Client: The site on this bacterial DUF1653 domain-containing protein mixes charged side chains, aromatic rings and exposed backbone. How does a nanobody compensate those polar groups for the water it displaces?

The target is: MTDVHPGRYRHFKGNDYEVILVARDTETEQPVVVYQALYGERGHWVRSLADFTARVSRDGYDGPRFVRMD

The starting nanobody is: EVQLLESGGGEVQPGGSLRLSCAASGFTFSYNAMSWYRQAPGKQREWVSTIFGDGVTNYAESVKGRFTISRDNAKNTLYLQMSSLRAEDTAVYYCATYLPTNDNLPADNAEPYWGQGTLVTVKP

Folding the sequences together gives this model.
């Protein structure tokens, strides 16, 4: 299982987030990442662990979706 | 209106150097990550390099050690210093940024903005 730890992460499009914790969905039992935007209204978001740790190919970028910054 | 205007392309011999510039307007330049992409004839566009608002840089493996991305926030200008150029570097080079949409959605939904491109030709 890919490890995601609390801390600061950068999305490949340049926005930063604070990962708060990793939880499990009650219905699916799959892990989810709980994180907060460090821009705008600083909203809280949830994304599957698999999707958070995925590599992406988009607009010619091919690399990690999120990179740990600290 | 977001505008990105690339310049500095041209023809160069293998091993040569070029410096590309991108003049940006219509958004807060210093807060946003800026990127270079390139597209060779008959190929898909590929990412080259990104410089973030805090000055952190990242490079595609194919250009690491040969290209240097930089920015001048006072002039709203992005640069790419290219050295040790090779034939495979021949491409149209694009300046790019991602900006949030009016929907204020997570970063995955930020829209790309592209310049018109500047052609770099490395002669055989």
């Amino acid at each position: 299982m890919t490890d995601v730890h609390p801390g600061r992460y950068r999305h490949f499009k340049g926005n930063d987030y604070e990962v708060i914790l990793v939880a499990r969905d009650t219905e699916t039992e799959q892990p989810v990442v709980v994180y907060q935007a460090l821009y705008g209204e600083r909203g809280h978001w949830v994304r599957s662990l698999a999707d958070f740790t995925a590599r992406v190919s988009r607009d010619g970028y091919d690399g990690p979706r999120f990179v740990r910054m600290d | 209106e977001v505008q990105l205007l690339e310049s500095g392309g041209g023809e160069v011999q293998p091993g040569g150097s070029l410096r590309l510039s991108c003049a940006a307007s219509g958004f807060t330049f210093s807060y946003n990550a800026m990127s270079w992409y390139r597209q060779a004839p008959g190929k898909q566009r590929e990412w080259v390099s990104t410089i973030f608002g805090d000055g952190v840089t990242n490079y595609a493996e194919s250009v690491k050690g040969r290209f240097t991305i930089s920015r001048d926030n006072a002039k709203n200008t992005l640069y790419l210093q290219m050295s040790s150029l090779r034939a495979e570097d021949t491409a149209v080079y694009y300046c790019a940024t991602y900006l949030p949409t009016n929907d204020n959605l997570p970063a995955d939904n930020a829209e790309p903005y592209w310049g018109q491109g500047t052609l770099v030709t490395v002669k055989p």

Consultant: With each chain numbered sequentially, not by an antibody scheme, its CDR2 meets target Arg10, its CDR3 reaches His11, Lys13 and their neighbours, and its framework lies against Asp59 to Tyr61. All structures and binding changes here are computed, not measured.

Client: Is the A33Y variant a better binder than the start?

Consultant: No, it is predicted to be poorer. Binder Ala33, in CDR1, grazes target Lys13 and Gly14, and with tyrosine no reliable binding pose emerges. The ring probably lacks room.

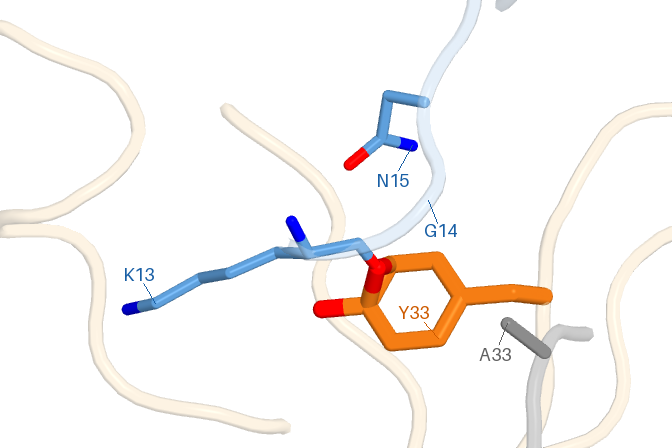
A33Y near target Lys13, Gly14 and Asn15, with the old side chain gray, the new one orange and target residues blue. In every panel, a dashed line is a polar contact in that particular model; some don't hold up in repeat predictions, and the text doesn't count them.

Client: What affinity change is expected for D54I?

Consultant: A decrease. Binder Asp54, in CDR2, forms a salt bridge with target Arg10. Isoleucine has no charge to offer the arginine, which may be why the variant cannot be placed with confidence.

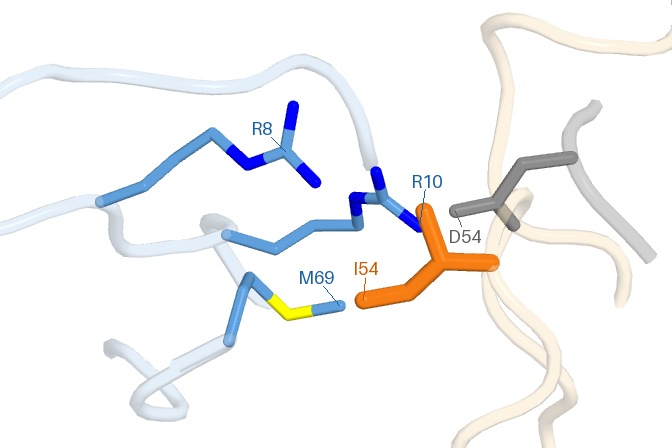
D54I with target Arg8, Arg10 and Met69.

Client: What is the verdict on V56I?

Consultant: Neutral; predicted binding is about flat. Val56, in CDR2, brushes target Arg10, and isoleucine also brushes Met69. Such glancing contact seems to add little, so the start remains the incumbent, the best design so far.

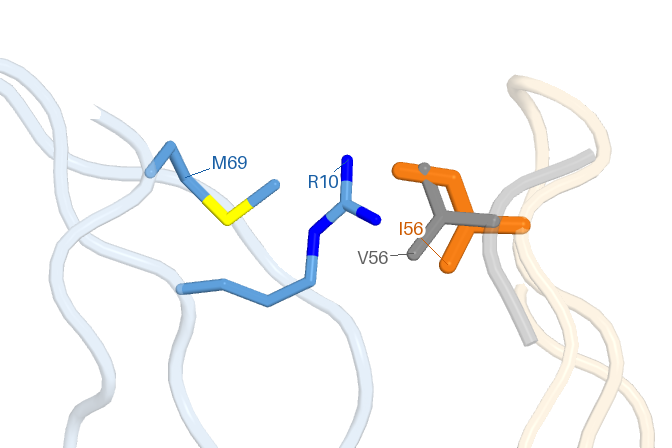
V56I beside target Arg10 and Met69.

Client: Is Y98Q predicted to bind more strongly?

Consultant: No, more weakly. Tyr98, in CDR3, rests against target Lys13 and hydrogen-bonds to Asp59, whereas the variant has no dependable pose. Glutamine can hydrogen-bond too, but presumably lacks the reach and flat surface to do both jobs.

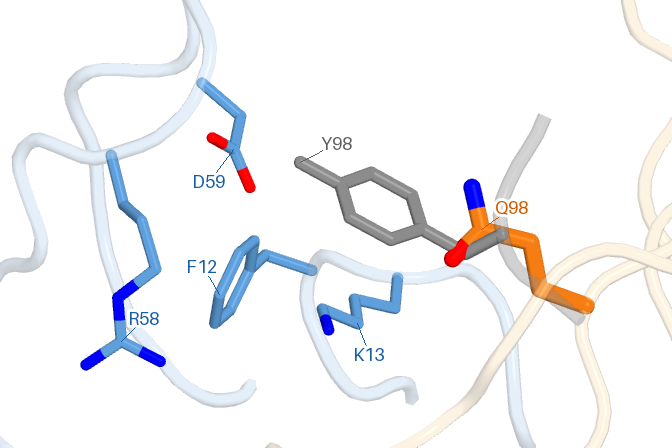
Y98Q with target Phe12, Lys13, Arg58 and Asp59.

Client: After N32Y/T101P, how well does the nanobody bind?

Consultant: Less well, by the prediction. Neither Asn32 in CDR1 nor Thr101 in CDR3 keeps a lasting contact with the target, and the variant's pose is uncertain, so contacts do not explain this. Either substitution might disturb a loop's shape.

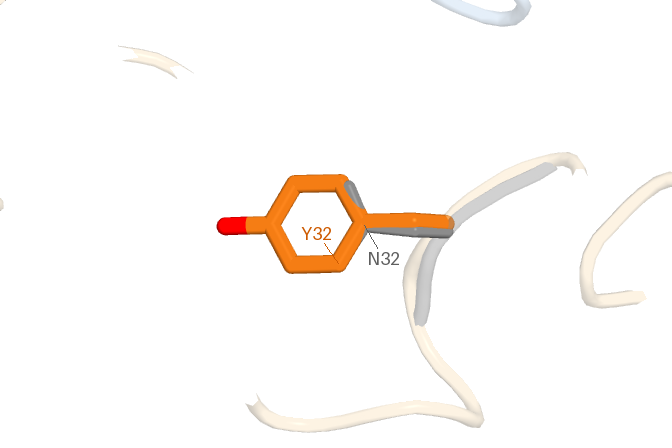
N32Y, with the variant overlaid on the earlier design's pose and no target residue near enough to draw.

Client: Does A107K make a better binder than the incumbent?

Consultant: No, a poorer one is predicted. Ala107, in CDR3, nestles against target His11, Asn15 and Tyr17, while its backbone hydrogen-bonds to Tyr17 and Tyr39. Lysine gives no convincing pose, probably because a long, charged chain overfills this niche.

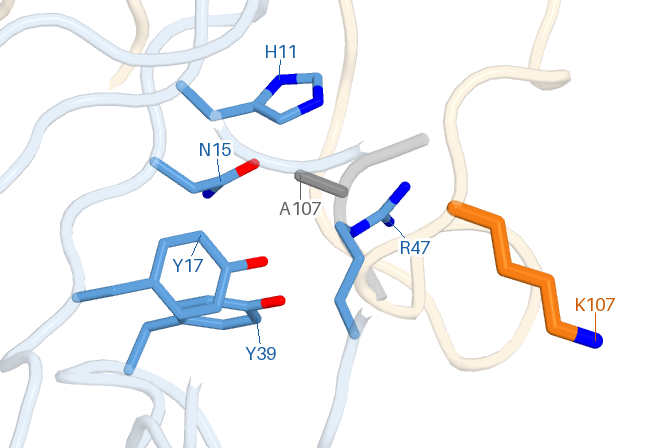
A107K overlaid on the earlier design's pose, with target His11, Asn15, Tyr17, Tyr39 and Arg47.

Client: How is affinity expected to change with D54W/D108H?

Consultant: It should fall. Binder Asp54 pairs with target Arg10, while Asp108, in CDR3, forms salt bridges with Arg47 and Arg65 and a hydrogen bond with His11, though it lies near the target's like-charged Asp51. The variant has no clear pose. Losing the carboxylates is a plausible cause, but their shares cannot be separated here.

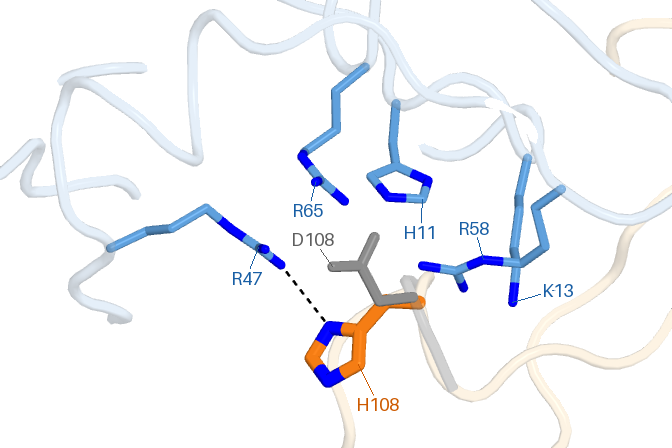
D108H among target His11, Lys13, Arg47, Arg58 and Arg65.

Client: How would you judge A33L?

Consultant: Unfavourable; predicted binding goes down. The binder alanine's light touch on target Lys13 and Gly14 again gives way to an uncertain pose. Both leucine and tyrosine fare worse, suggesting that size is the obstacle.

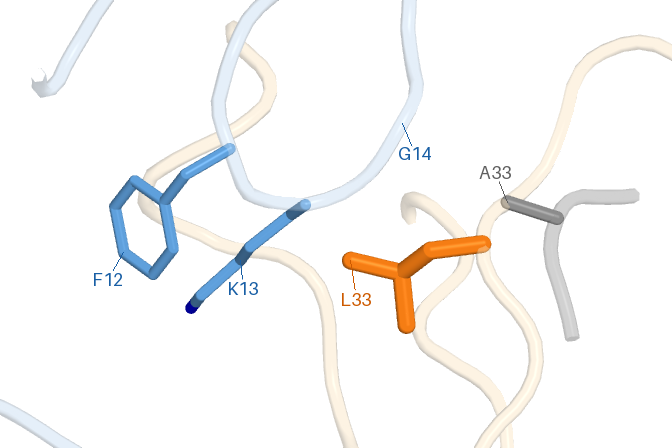
A33L beside target Phe12, Lys13 and Gly14.

Client: Is stronger binding predicted for F52W?

Consultant: No, it appears weaker. Phe52, in CDR2, lies against target Arg10 and Gly14, and the tryptophan variant cannot be placed reliably. Glycine lets a ring approach the backbone closely, and the larger indole may not fit that space.

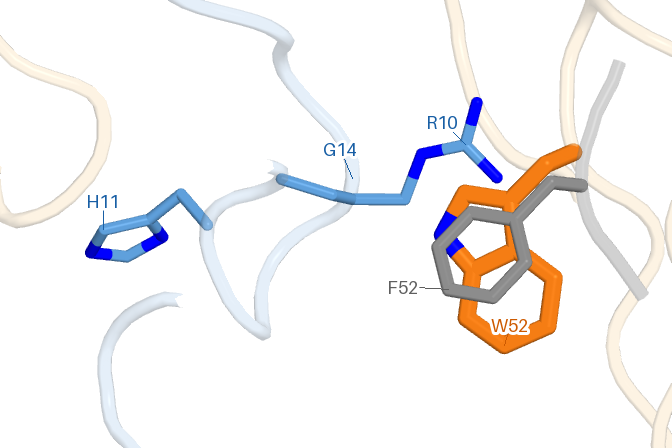
F52W with target Arg10, His11 and Gly14.

Client: How well does the nanobody bind after G53Y?

Consultant: Far better, according to the prediction. Gly53, in CDR2, has no persistent target contact, but tyrosine leans on target Asp16 and hydrogen-bonds to it. Elsewhere, binder Asp108 gains a salt bridge with target Arg58. The tyrosine probably helps by reaching an unused polar partner, and this variant becomes the incumbent.

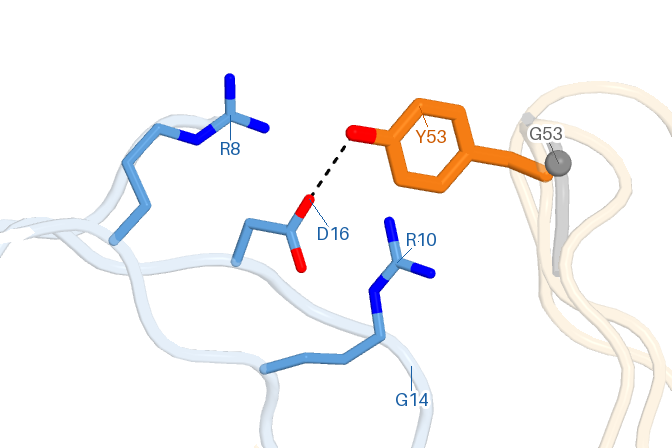
G53Y with target Arg8, Arg10, Gly14 and Asp16.

Client: Does F52D/L105I improve on that incumbent?

Consultant: No, it is predicted to be far poorer, with no trustworthy pose. Aspartate lacks the ring that binder Phe52 sets against target Arg10 and Gly14. Leu105, in CDR3, hydrogen-bonds through its backbone to target Tyr39, and isoleucine's branching might shift that backbone. Either substitution could be responsible.

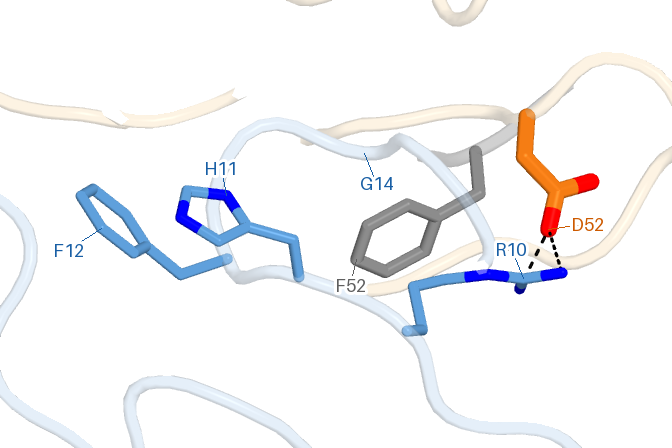
F52D near target Arg10, His11, Phe12 and Gly14.

Client: What should D54Q/P106I do to affinity?

Consultant: A large decrease is expected. Binder Asp54 pairs with target Arg10, and Pro106, in CDR3, sits against target Trp45. The variant removes both a charge and a rigid ring suited to an aromatic face, and either loss could explain its unsettled pose.

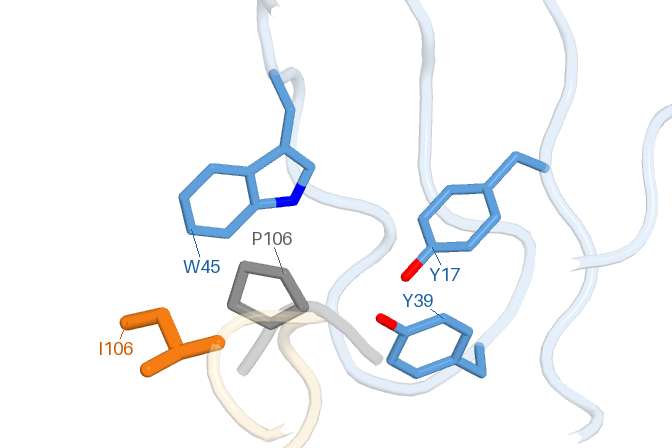
P106I overlaid on the earlier design's pose, with target Tyr17, Tyr39 and Trp45.

Client: What verdict does V56I/D103P get?

Consultant: Favourable; predicted binding goes up, and both substitutions are carried forward. Binder Ile56 adds a faint contact with target Met69, while Pro103, in CDR3, skims target Tyr39 and Gly40 as aspartate does. Binder Ala107 loses its packing against Tyr17, and Asp108 its bridge to Arg58, so contacts do not explain the gain. V56I alone is about neutral in the starting design, which hints that proline helps, perhaps by stiffening the loop.

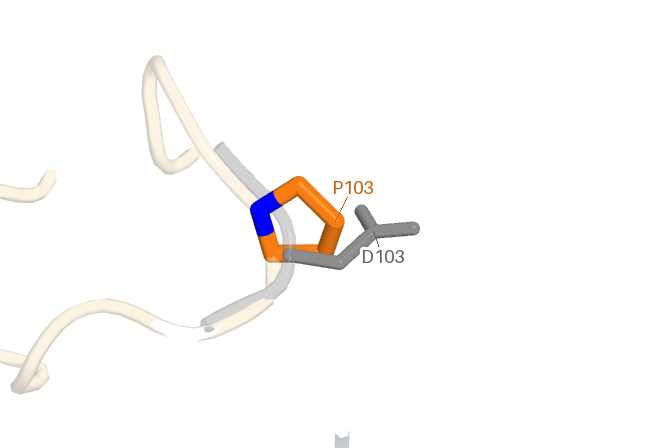
D103P, with no target residue close enough to draw.

Client: Is D108N predicted to strengthen binding?

Consultant: No, it appears to weaken it greatly. Binder Asn108 keeps the backbone hydrogen bond to target Lys13, but loses the His11 contacts and trades the salt bridges with Arg47 and Arg65 for a hydrogen bond to Arg47. Asparagine is nearly aspartate's size, so the missing charge is the likely cause.

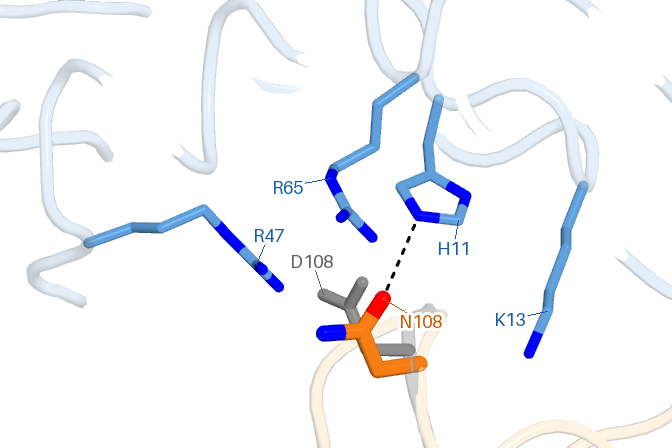
D108N among target His11, Lys13, Arg47 and Arg65.

Client: With P112E, how well does it bind?

Consultant: Far less well, by the prediction. Pro112, in CDR3, only just reaches target Asp59, and the variant has no reliable pose. Glutamate may repel that aspartate, or the loop may need proline's rigidity.

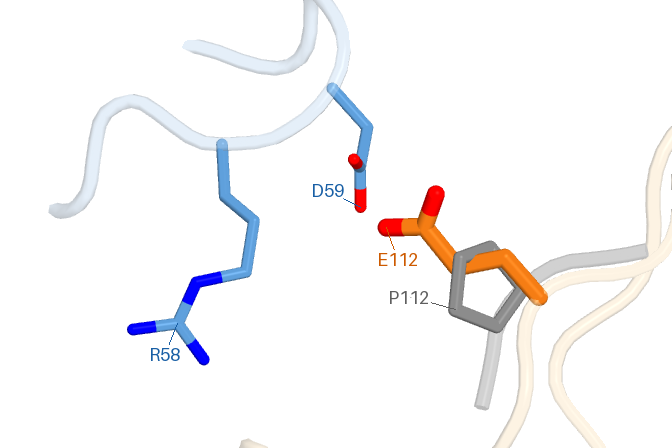
P112E overlaid on the earlier design's pose, with target Arg58 and Asp59.

Client: Is the D54E variant better than the incumbent?

Consultant: No, its predicted binding is far poorer. The salt bridge from binder Asp54 to target Arg10 gives way to an uncertain pose. Glutamate keeps the charge but adds a methylene, so the carboxylate's placement seems to matter too.

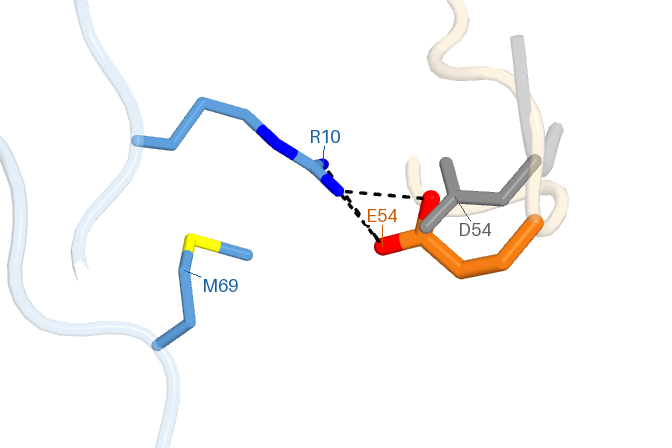
D54E beside target Arg10 and Met69.

Client: What affinity change is expected from P100L?

Consultant: An increase, so it joins the incumbent. Pro100, in CDR3, makes no sustained target contact, whereas leucine settles against target Tyr39. Binder Ala107 regains its packing against Tyr17, though it loses a backbone hydrogen bond to Lys13. Covering an aromatic surface plausibly helps, as might a freer backbone.

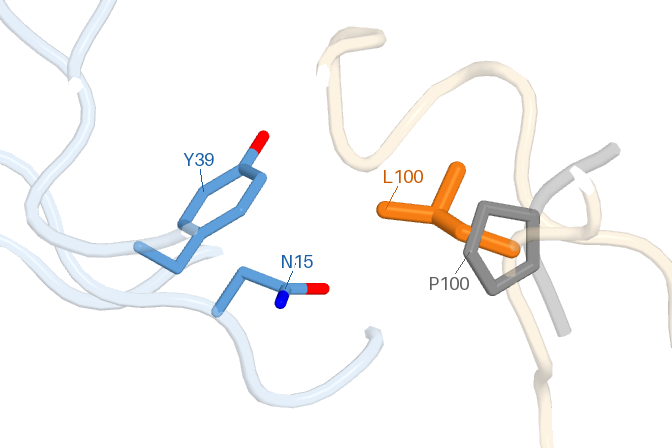
P100L with target Asn15 and Tyr39.

Client: Which design is best overall?

Consultant: The G53Y/V56I/P100L/D103P variant, which has a confidently modelled interface and is predicted to bind far better than the start.

Its sequence is: EVQLLESGGGEVQPGGSLRLSCAASGFTFSYNAMSWYRQAPGKQREWVSTIFYDGITNYAESVKGRFTISRDNAKNTLYLQMSSLRAEDTAVYYCATYLLTNPNLPADNAEPYWGQGTLVTVKP

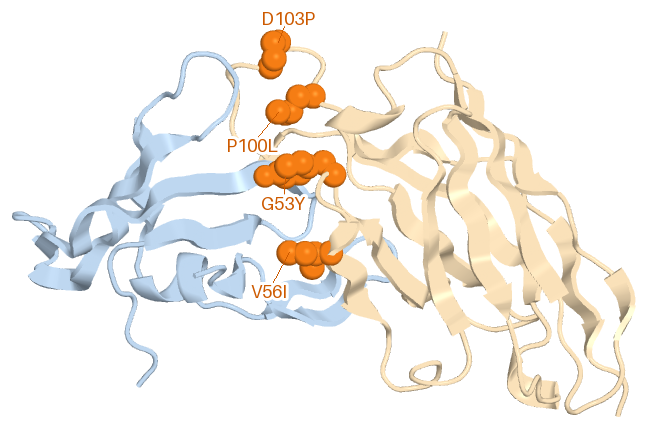
The whole final complex, with the target pale blue, the binder pale orange and side chains that differ from the start as orange spheres.

Client: What does this target want from a binder?

Consultant: The predictions favour aspartates at binder positions 54 and 108, the first facing target Arg10 and the second Arg47 and Arg65. They also favour particular rings on the binder: Phe52 against Arg10 and Gly14, Tyr53 reaching Asp16, and Tyr98 spanning Phe12, Lys13 and Asp59.

Along CDR3, they favour nonpolar side chains sized to the target's aromatics, with Leu100 on Tyr39 and a small Ala107 by His11 and Tyr17. Binder Pro106 on Trp45 and Pro103 also seem suitable, though neither is varied alone. Framework Tyr37, Trp47 and Trp114 cover target Asp59 to Tyr61, and binder Asn104 hydrogen-bonds to Glu41, but no variant tests them.

The predictions argue against bulk at binder positions 33 and 107, a larger ring at 52, glutamine at 98, glutamate at 112 beside the target's acid, neutralising either key aspartate, and even lengthening Asp54 by a single carbon.